Minibinder replacements against 8-oxo-dGTP diphosphatase

A lysine, positively charged and set on a helix, stood out at this site on an alphaproteobacterial 8-oxo-dGTP diphosphatase, among nonpolar side chains and glutamates. The binder was an 86-residue helical protein. All structures were predicted, and changes in binding came from a model's scoring of those interfaces, not from measurement.

Target sequence: MVQKQIAAGIILHAGKILIGQRKKGKDLEFLWELPGGKLEQGETLQDCLKRELMEEMGLEVKVGSLFMQKAYDYDFGSFVINAFFAETKSFDIPKICEHEQVLWVYPKELLKYEFSPADVPIIKAYINSLEA

Starting binder: MTKEEKKKFLKELKEKIKNIKDPDEAFEFMVKYLKEKNLMGYFVDDPENKLELVMLMEEYLLKQGYSSIEAMEKAIEYMRKLKKLQ

Folding the sequences together gives this model.
Amino acid sequence: MVQKQIAAGIILHAGKILIGQRKKGKDLEFLWELPGGKLEQGETLQDCLKRELMEEMGLEVKVGSLFMQKAYDYDFGSFVINAFFAETKSFDIPKICEHEQVLWVYPKELLKYEFSPADVPIIKAYINSLEA
Amino acid sequence: MTKEEKKKFLKELKEKIKNIKDPDEAFEFMVKYLKEKNLMGYFVDDPENKLELVMLMEEYLLKQGYSSIEAMEKAIEYMRKLKKLQ
């Protein structure tokens, strides 16, 4: 019953949001997600997000406020997704180590992509917050 | 409106506010322009059309020097204000 904590980013630059497609061979392969990763011992969720984005993409981000927490149970594990706003200084993505591909998309384009189940409610809540 | 008419209107609105330095003044111009064209309902009552206005204001704010998060937050605030003025 131990839930793994995930730090995920609503990563913004110039009106676009960064999304990543999960690699072939991983759970939820080819589905889209908010970039991030699992919390490790001895770090905050914000530090986790910074570390994961640097490791996976070479991205330096400024982490903002927590947008939403979402618990989700998959066959392969139980997770709490902690989605933070974050921002970069450019569209540059120095490397792509853990995703099939990554894209900068406008919010109006988000629902064209099939997201992992845990991320769907977060994505919909984000779009709704822009339209409210 | 047709899709083409909407694109043209948004382009015109963007051009008309781009050199206004005060965000509140730019917003007031947008409100006035929407009312003149009888388009308040068209944009405010449809989520997709409202999102187009959010994105237009966000782009304007980015050009004024706001960060990506700041521009997003301020654009949302202006659009909530727009809904109240309808």
């Amino acid at each position: 019953m131990v839930q793994k904590q995930i730090a995920a980013g609503i990563i913004l630059h110039a009106g676009k949001i960064l999304i990543g497609q999960r690699k072939k061979g991983k759970d939820l392969e080819f589905l889209w997600e908010l970039p991030g990763g699992k919390l490790e011992q001895g770090e905050t969720l914000q530090d986790c997000l910074k570390r994961e984005l640097m490791e996976e993409m070479g991205l330096e981000v400024k982490v903002g406020s927590l947008f939403m927490q979402k618990a989700y149970d998959y066959d392969f594990g139980s997770f709490v997704i902690n989605a933070f706003f974050a921002e970069t200084k450019s569209f540059d993505i120095p490397k792509i180590c853990e995703h099939e591909q990554v894209l900068w998309v406008y919010p109006k384009e988000l629902l064209k992509y099939e997201f992992s189940p845990a991320d769907v409610p977060i994505i919909k809540a984000y779009i709704n917050s822009l339209e409210a | 409106m047709t899709k083409e008419e909407k694109k043209k209107f948004l382009k015109e609105l963007k051009e008309k506010i781009k050199n206004i330095k005060d965000p509140d003044e730019a917003f007031e111009f947008m409100v006035k322009y929407l009312k003149e064209k009888n388009l308040m309902g068209y944009f405010v009552d449809d989520p997709e059309n409202k999102l187009e206005l959010v994105m237009l204001m966000e782009e304007y704010l980015l050009k004024q020097g706001y960060s990506s998060i700041e521009a997003m937050e301020k654009a949302i605030e202006y659009m909530r204000k727009l809904k109240k003025l309808q």

Binder helix 4 lay against the target's Lys108, Leu130 and Glu131, while helix 5 covered its Leu12, Phe85, Glu87 and Tyr126. Each trial altered the parent, meaning the best design up to that point.

Trial 1. K50L with I76Y was predicted to destabilize the complex severely. Binder Lys50, in helix 4, had hydrogen-bonded to the target's Glu131 backbone, and Ile76, in helix 5, had rested on its Leu130. The variant had no reliable pose. Leucine cannot make that bond and tyrosine may have been too bulky, but their effects were not separated.

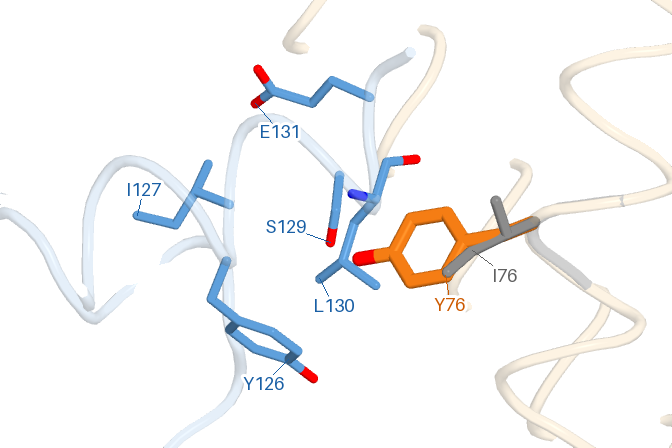
I76Y overlaid on the parent's pose, with the old side chain gray, the new one orange and target residues, including Leu130, blue. Here and below, any dashes link polar atoms that lie close in one sampled model; the text follows the consensus of the predictions, so the two can differ.

Trial 2. S68N, in helix 5, was superior by the score and became the parent. Asparagine kept serine's hydrogen bonds to the target's Ala14 and Glu87, added side-chain bonds to Glu87 and the Thr88 backbone, and packed against His13. Its amide, both donor and acceptor, apparently outweighed the loss of binder Ser67's bond to Glu87.

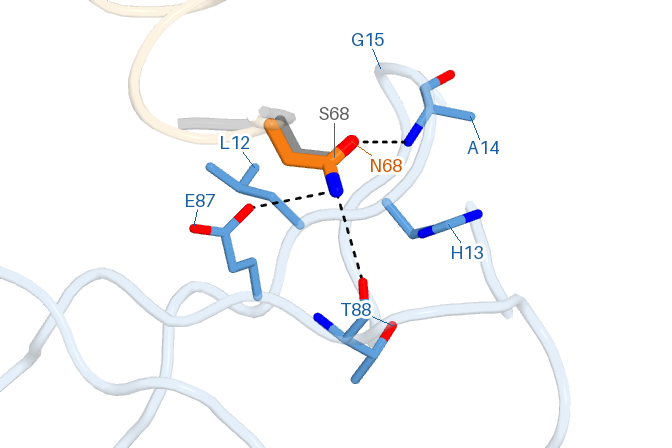
S68N with target Ala14, Glu87 and Thr88.

Trial 3. E52L with I69V was far inferior by the score and could not be placed with confidence. Leucine removed the helix 4 charge that had paired with target Lys108. Valine shortened the helix 5 side chain lying on target Phe85, Ala86 and Glu87. Either could have been responsible.

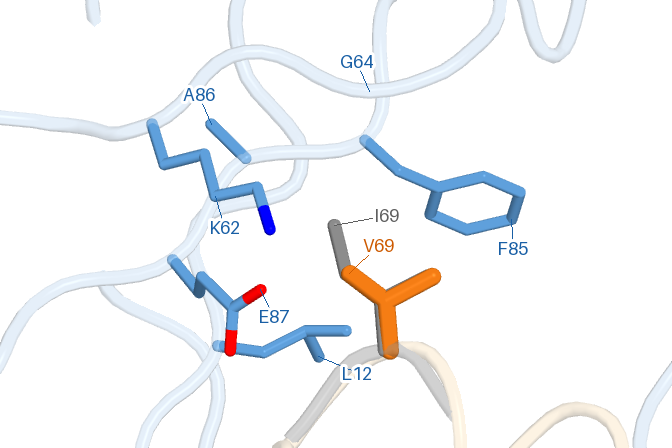
I69V overlaid on the parent's pose near target Phe85, Ala86 and Glu87.

Trial 4. K50Q was predicted to destabilize the complex greatly, leaving the pose uncertain. Glutamine can donate hydrogen bonds, but lysine's reach and charge probably mattered for engaging the backbone of target Glu131. Leucine, tried earlier, also lacked both.

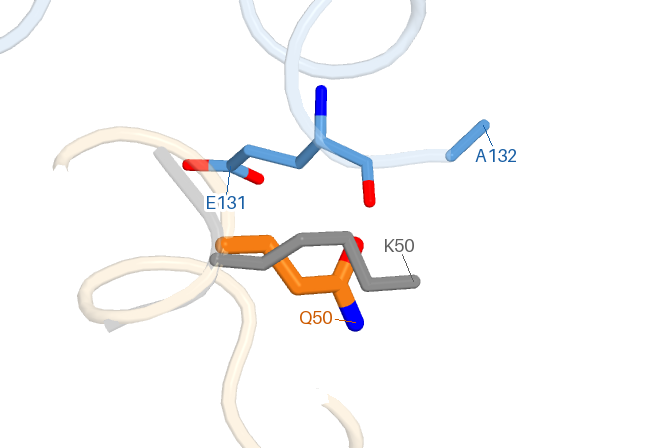
K50Q overlaid on the parent's pose near target Glu131 and Ala132.

Trial 5. S67K with I76S scored as much inferior and gave no dependable pose. Binder Ser67, in a loop, had only grazed target Glu87, whereas Ile76 had packed on target Leu130. A small polar serine would cover that leucine poorly, although the new lysine may have contributed too.

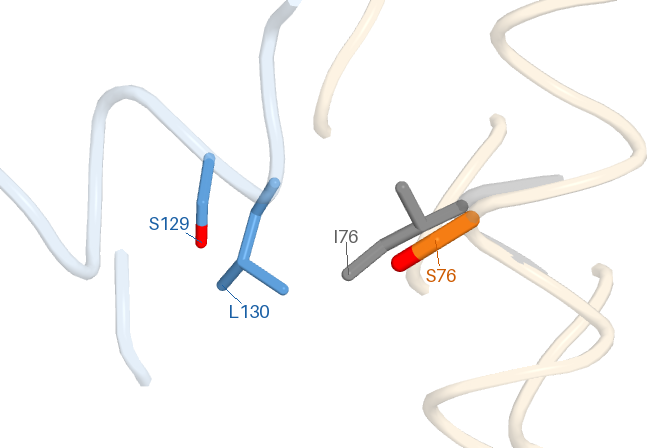
I76S overlaid on the parent's pose near target Ser129 and Leu130.

Trial 6. M72H, in helix 5, left predicted stability about unchanged, and the parent stayed. Methionine had touched target Leu12, Phe85, Tyr126 and Leu130. Histidine gave up Phe85 and Leu130 but hydrogen-bonded to Tyr126, perhaps in compensation. Binder Lys50 also lost its bond to Glu131, and Asn68 its side-chain bond to Glu87.

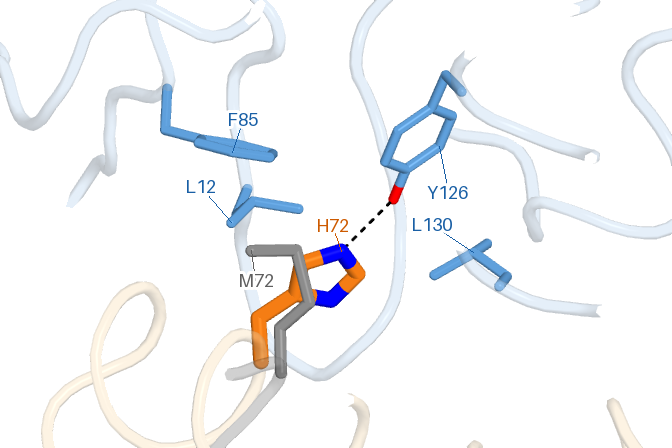
M72H among target Leu12, Phe85, Tyr126 and Leu130.

Trial 7. For N68H with M72V, the model predicted a large destabilization and settled on no trustworthy pose. A ring may not have reproduced binder Asn68's bonds to target Ala14 and Thr88, and valine may have fallen short of target Phe85 and Tyr126. Neither cause was isolated.

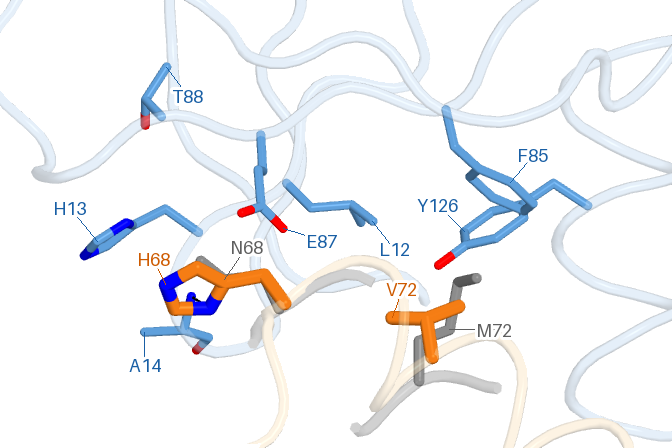
N68H and M72V near target Ala14, Phe85, Thr88 and Tyr126.

Trial 8. By the score, N68A was far inferior, and its placement was unreliable. Alanine has no side-chain group to bond with the backbone of target Ala14 or Thr88. Serine and asparagine had both bonded to Ala14, suggesting that this position needed a polar group.

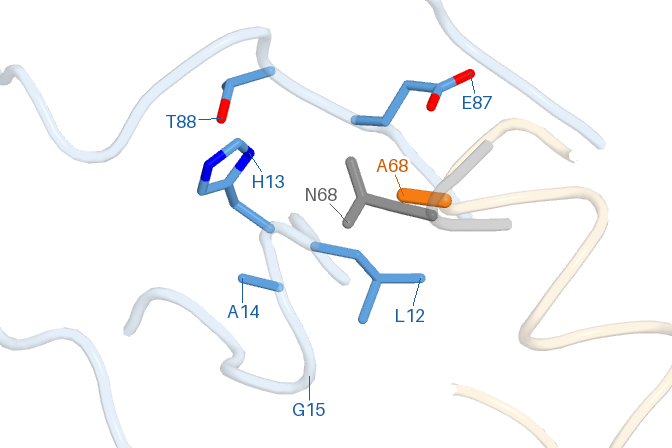
N68A overlaid on the parent's pose near target Ala14, Glu87 and Thr88.

Trial 9. K7E with E52D was predicted to stabilize the complex greatly, and both were carried forward. Binder position 7, in helix 1, had no persistent target contact before or after. Aspartate kept the salt bridge to target Lys108, while binder Met55 stopped touching that lysine. A shorter acid may have held the bridge more firmly, but the contacts did not explain so large a gain, and K7E may have shared in it.

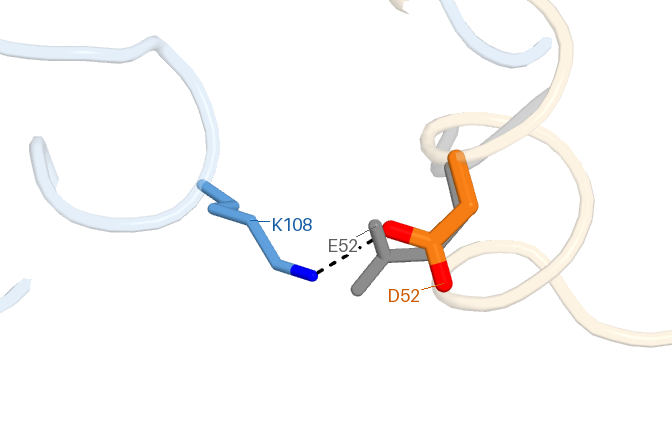
E52D with target Lys108.

Trial 10. M72H, repeated on the new parent, was inferior by the score. Histidine again traded packing on target Phe85 and Leu130 for a bond to Tyr126, and binder Asn68 gained a bond to target His13. Across both backgrounds, the trade seemed at best to break even on this largely nonpolar patch.

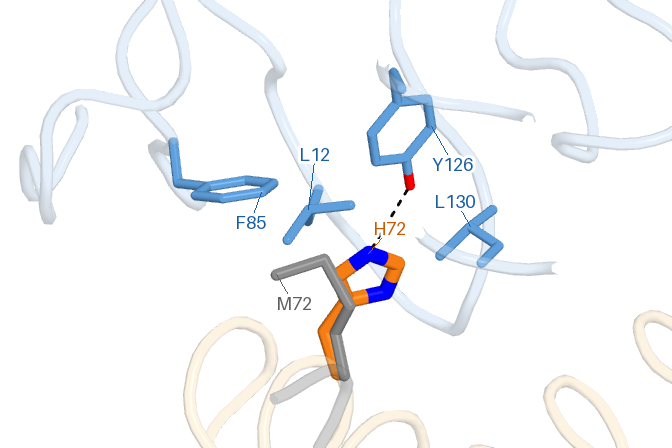
M72H with target Leu12, Phe85, Tyr126 and Leu130.

Trial 11. E48H, in helix 4, was predicted to destabilize the complex. Glutamate had only brushed target Lys108, whereas histidine packed against it. The closer contact presumably did not repay the loss of a negative charge near the lysine.

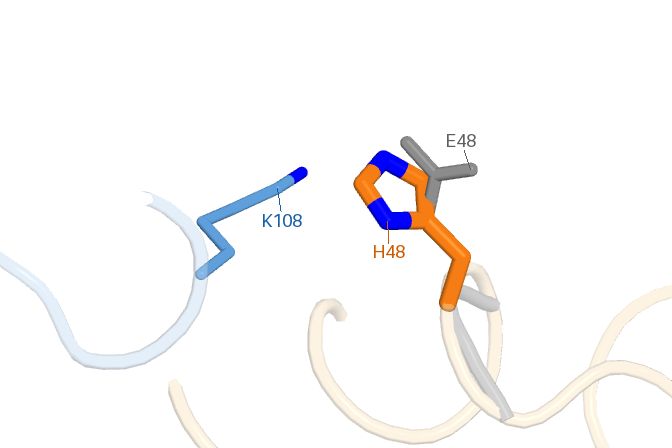
E48H beside target Lys108.

Trial 12. M55Q, in helix 4, proved superior by the score and joined the parent. Glutamine packed on target Tyr106 as methionine had. Binder Glu48 now lay against target Lys108, though binder Lys6 also brought a like charge close. A polar amide may have suited these charged surroundings better, but the contacts gave no clear reason.

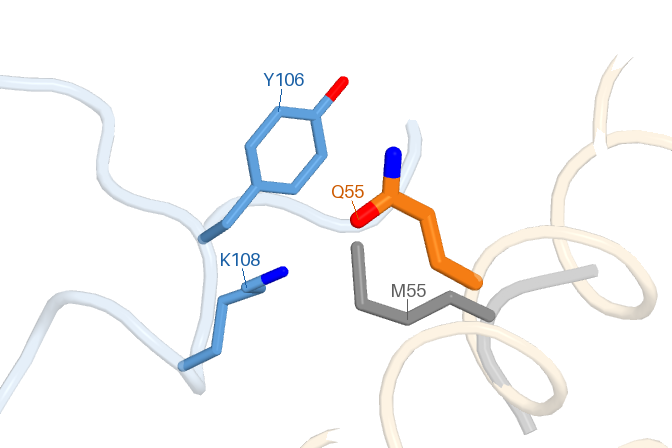
M55Q with target Tyr106 and Lys108.

Trial 13. A severe destabilization was predicted for D52R, with no credible pose. Arginine put a positive charge where the binder's aspartate had paired with target Lys108, probably turning attraction into repulsion. Removing the acid had also accompanied a large loss in trial 3.

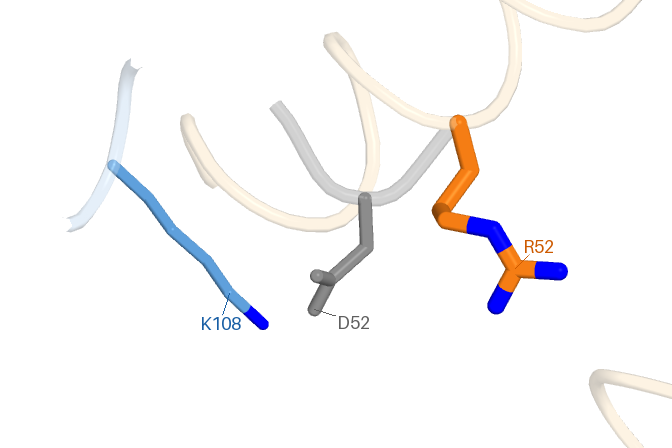
D52R overlaid on the parent's pose beside target Lys108.

Trial 14. N68S, a return to the original residue, was inferior by the score. Serine kept the bonds to target Ala14 and Glu87 but lost the one to the Thr88 backbone, along with packing on Glu87. Binder Ser67 regained its bond to Glu87, apparently too little to offset this, in agreement with trial 2.

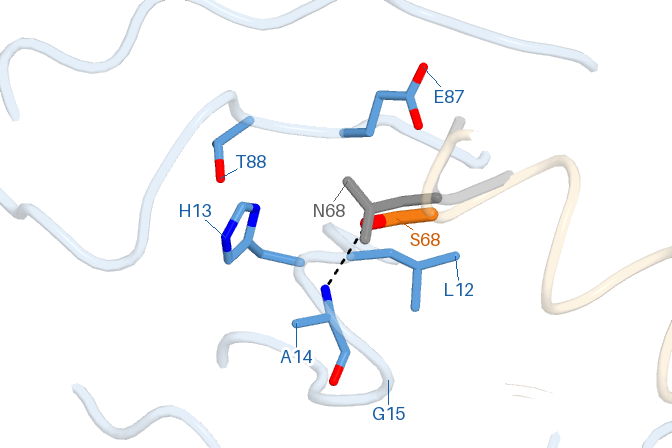
N68S with target Ala14, Glu87 and Thr88.

Trial 15. M72W was predicted to destabilize the complex sharply, and its pose was unresolved. The binder's flexible methionine had fitted among target Leu12, Phe85 and Tyr126. Tryptophan is also hydrophobic, so its size and rigidity were the likelier problem.

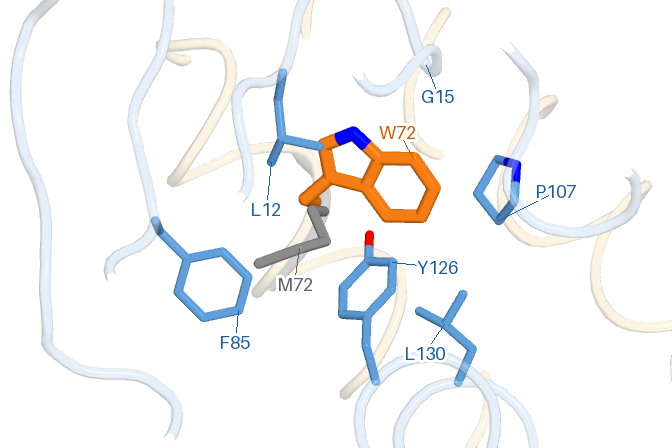
M72W overlaid on the parent's pose near target Leu12, Phe85 and Tyr126.

Trial 16. E58D with K83R scored as inferior to the parent. In helix 4, aspartate turned a glancing contact with target Gly15 into a hydrogen bond to its backbone. In helix 5, arginine, like lysine, hardly reached target Ala132. Binder Met72 lost its packing on Phe85 and Tyr126, and Glu48 came off Lys108. These losses may have outweighed the new bond, but could not be assigned to either replacement.

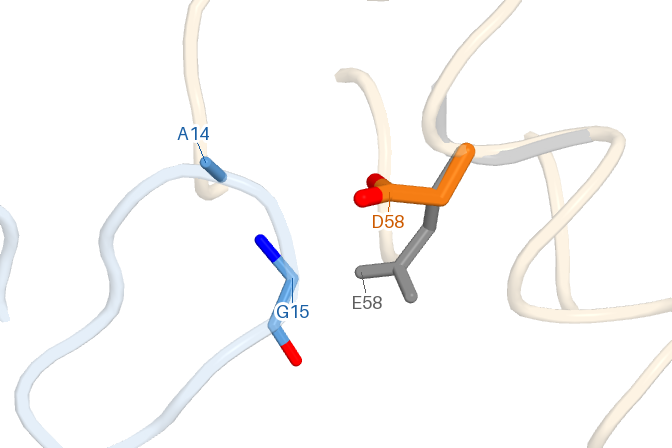
E58D with target Ala14 and Gly15.

Trial 17. P47Y, in helix 4, was far inferior by the score. Tyrosine kept proline's contact with target Glu131 and added Ile127, and binder Asn68 regained its side-chain bond to Glu87. However, binder Lys50 lost a bond to the target's Ala132 backbone, and both Glu48 and Lys6 drew away from Lys108. Replacing the compact, rigid proline may have shifted the helix.

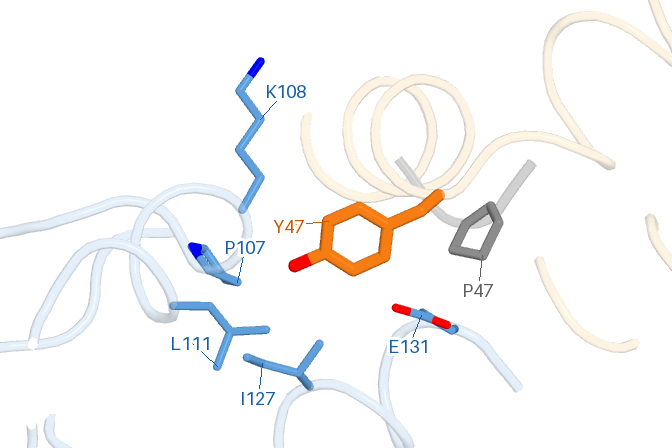
P47Y with target Lys108, Ile127 and Glu131.

Trial 18. P47K was predicted to destabilize the complex. Lysine packed on target Glu131 without forming a salt bridge. The surrounding contacts changed just as with tyrosine, which suggested that losing proline was itself costly.

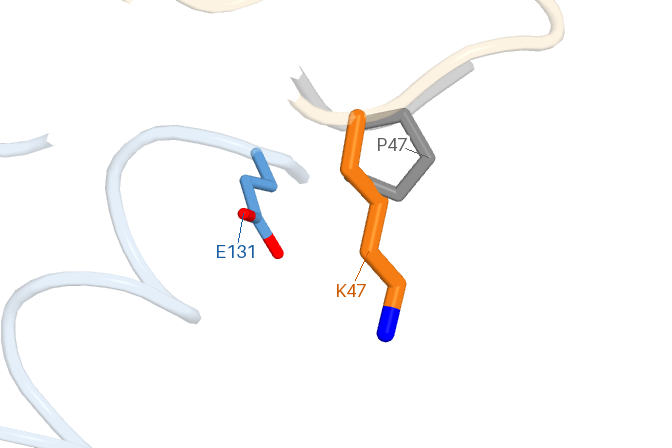
P47K beside target Glu131.

Trial 19. P47R was inferior by the score. Arginine formed a salt bridge with target Glu131 and a hydrogen bond to Asn128, yet binder Lys50 and Glu48 lost the same contacts as before. Proline's shape seemed to be worth more than these new polar interactions.

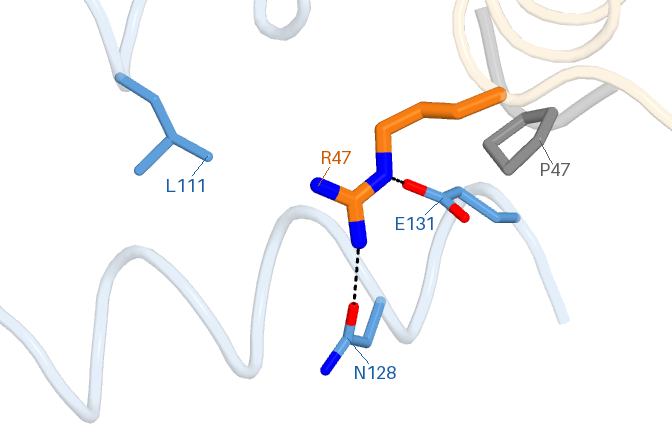
P47R with target Asn128 and Glu131.

The best design came from trial 12 and carried K7E, E52D, M55Q and S68N. It was far superior to the start by the score, with a confidently predicted interface.

Final binder: MTKEEKEKFLKELKEKIKNIKDPDEAFEFMVKYLKEKNLMGYFVDDPENKLDLVQLMEEYLLKQGYSNIEAMEKAIEYMRKLKKLQ

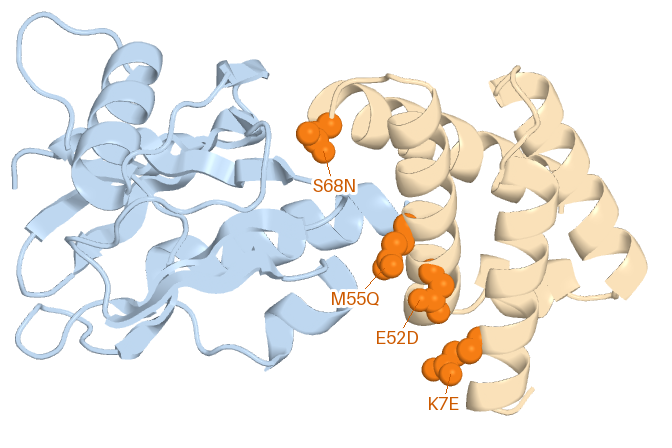
The final complex, with the target pale blue, the binder pale orange and the changed side chains as orange spheres.

On binder helix 4, the predictions favored acids facing target Lys108: glutamate at 48 and aspartate at 52, the latter adopted together with K7E. They also favored proline at 47 against target Glu131, lysine at 50 bonding to the Glu131 and Ala132 backbone, and glutamine at 55 on Tyr106. Binder Leu51 and Val54, never varied, covered target Leu130.

On helix 5, they favored asparagine at 68, bonding to the target's Ala14 and Thr88 backbone, and a flexible, nonpolar methionine at 72 against Leu12, Phe85 and Tyr126. Isoleucines at 69 and 76 packed on target Phe85 and Leu130 respectively, though they were replaced only in pairs of changes. The predictions argued against a positive charge at 52, alanine at 68, tryptophan at 72, glutamine at 50 and long or bulky residues at 47, even where these added contacts.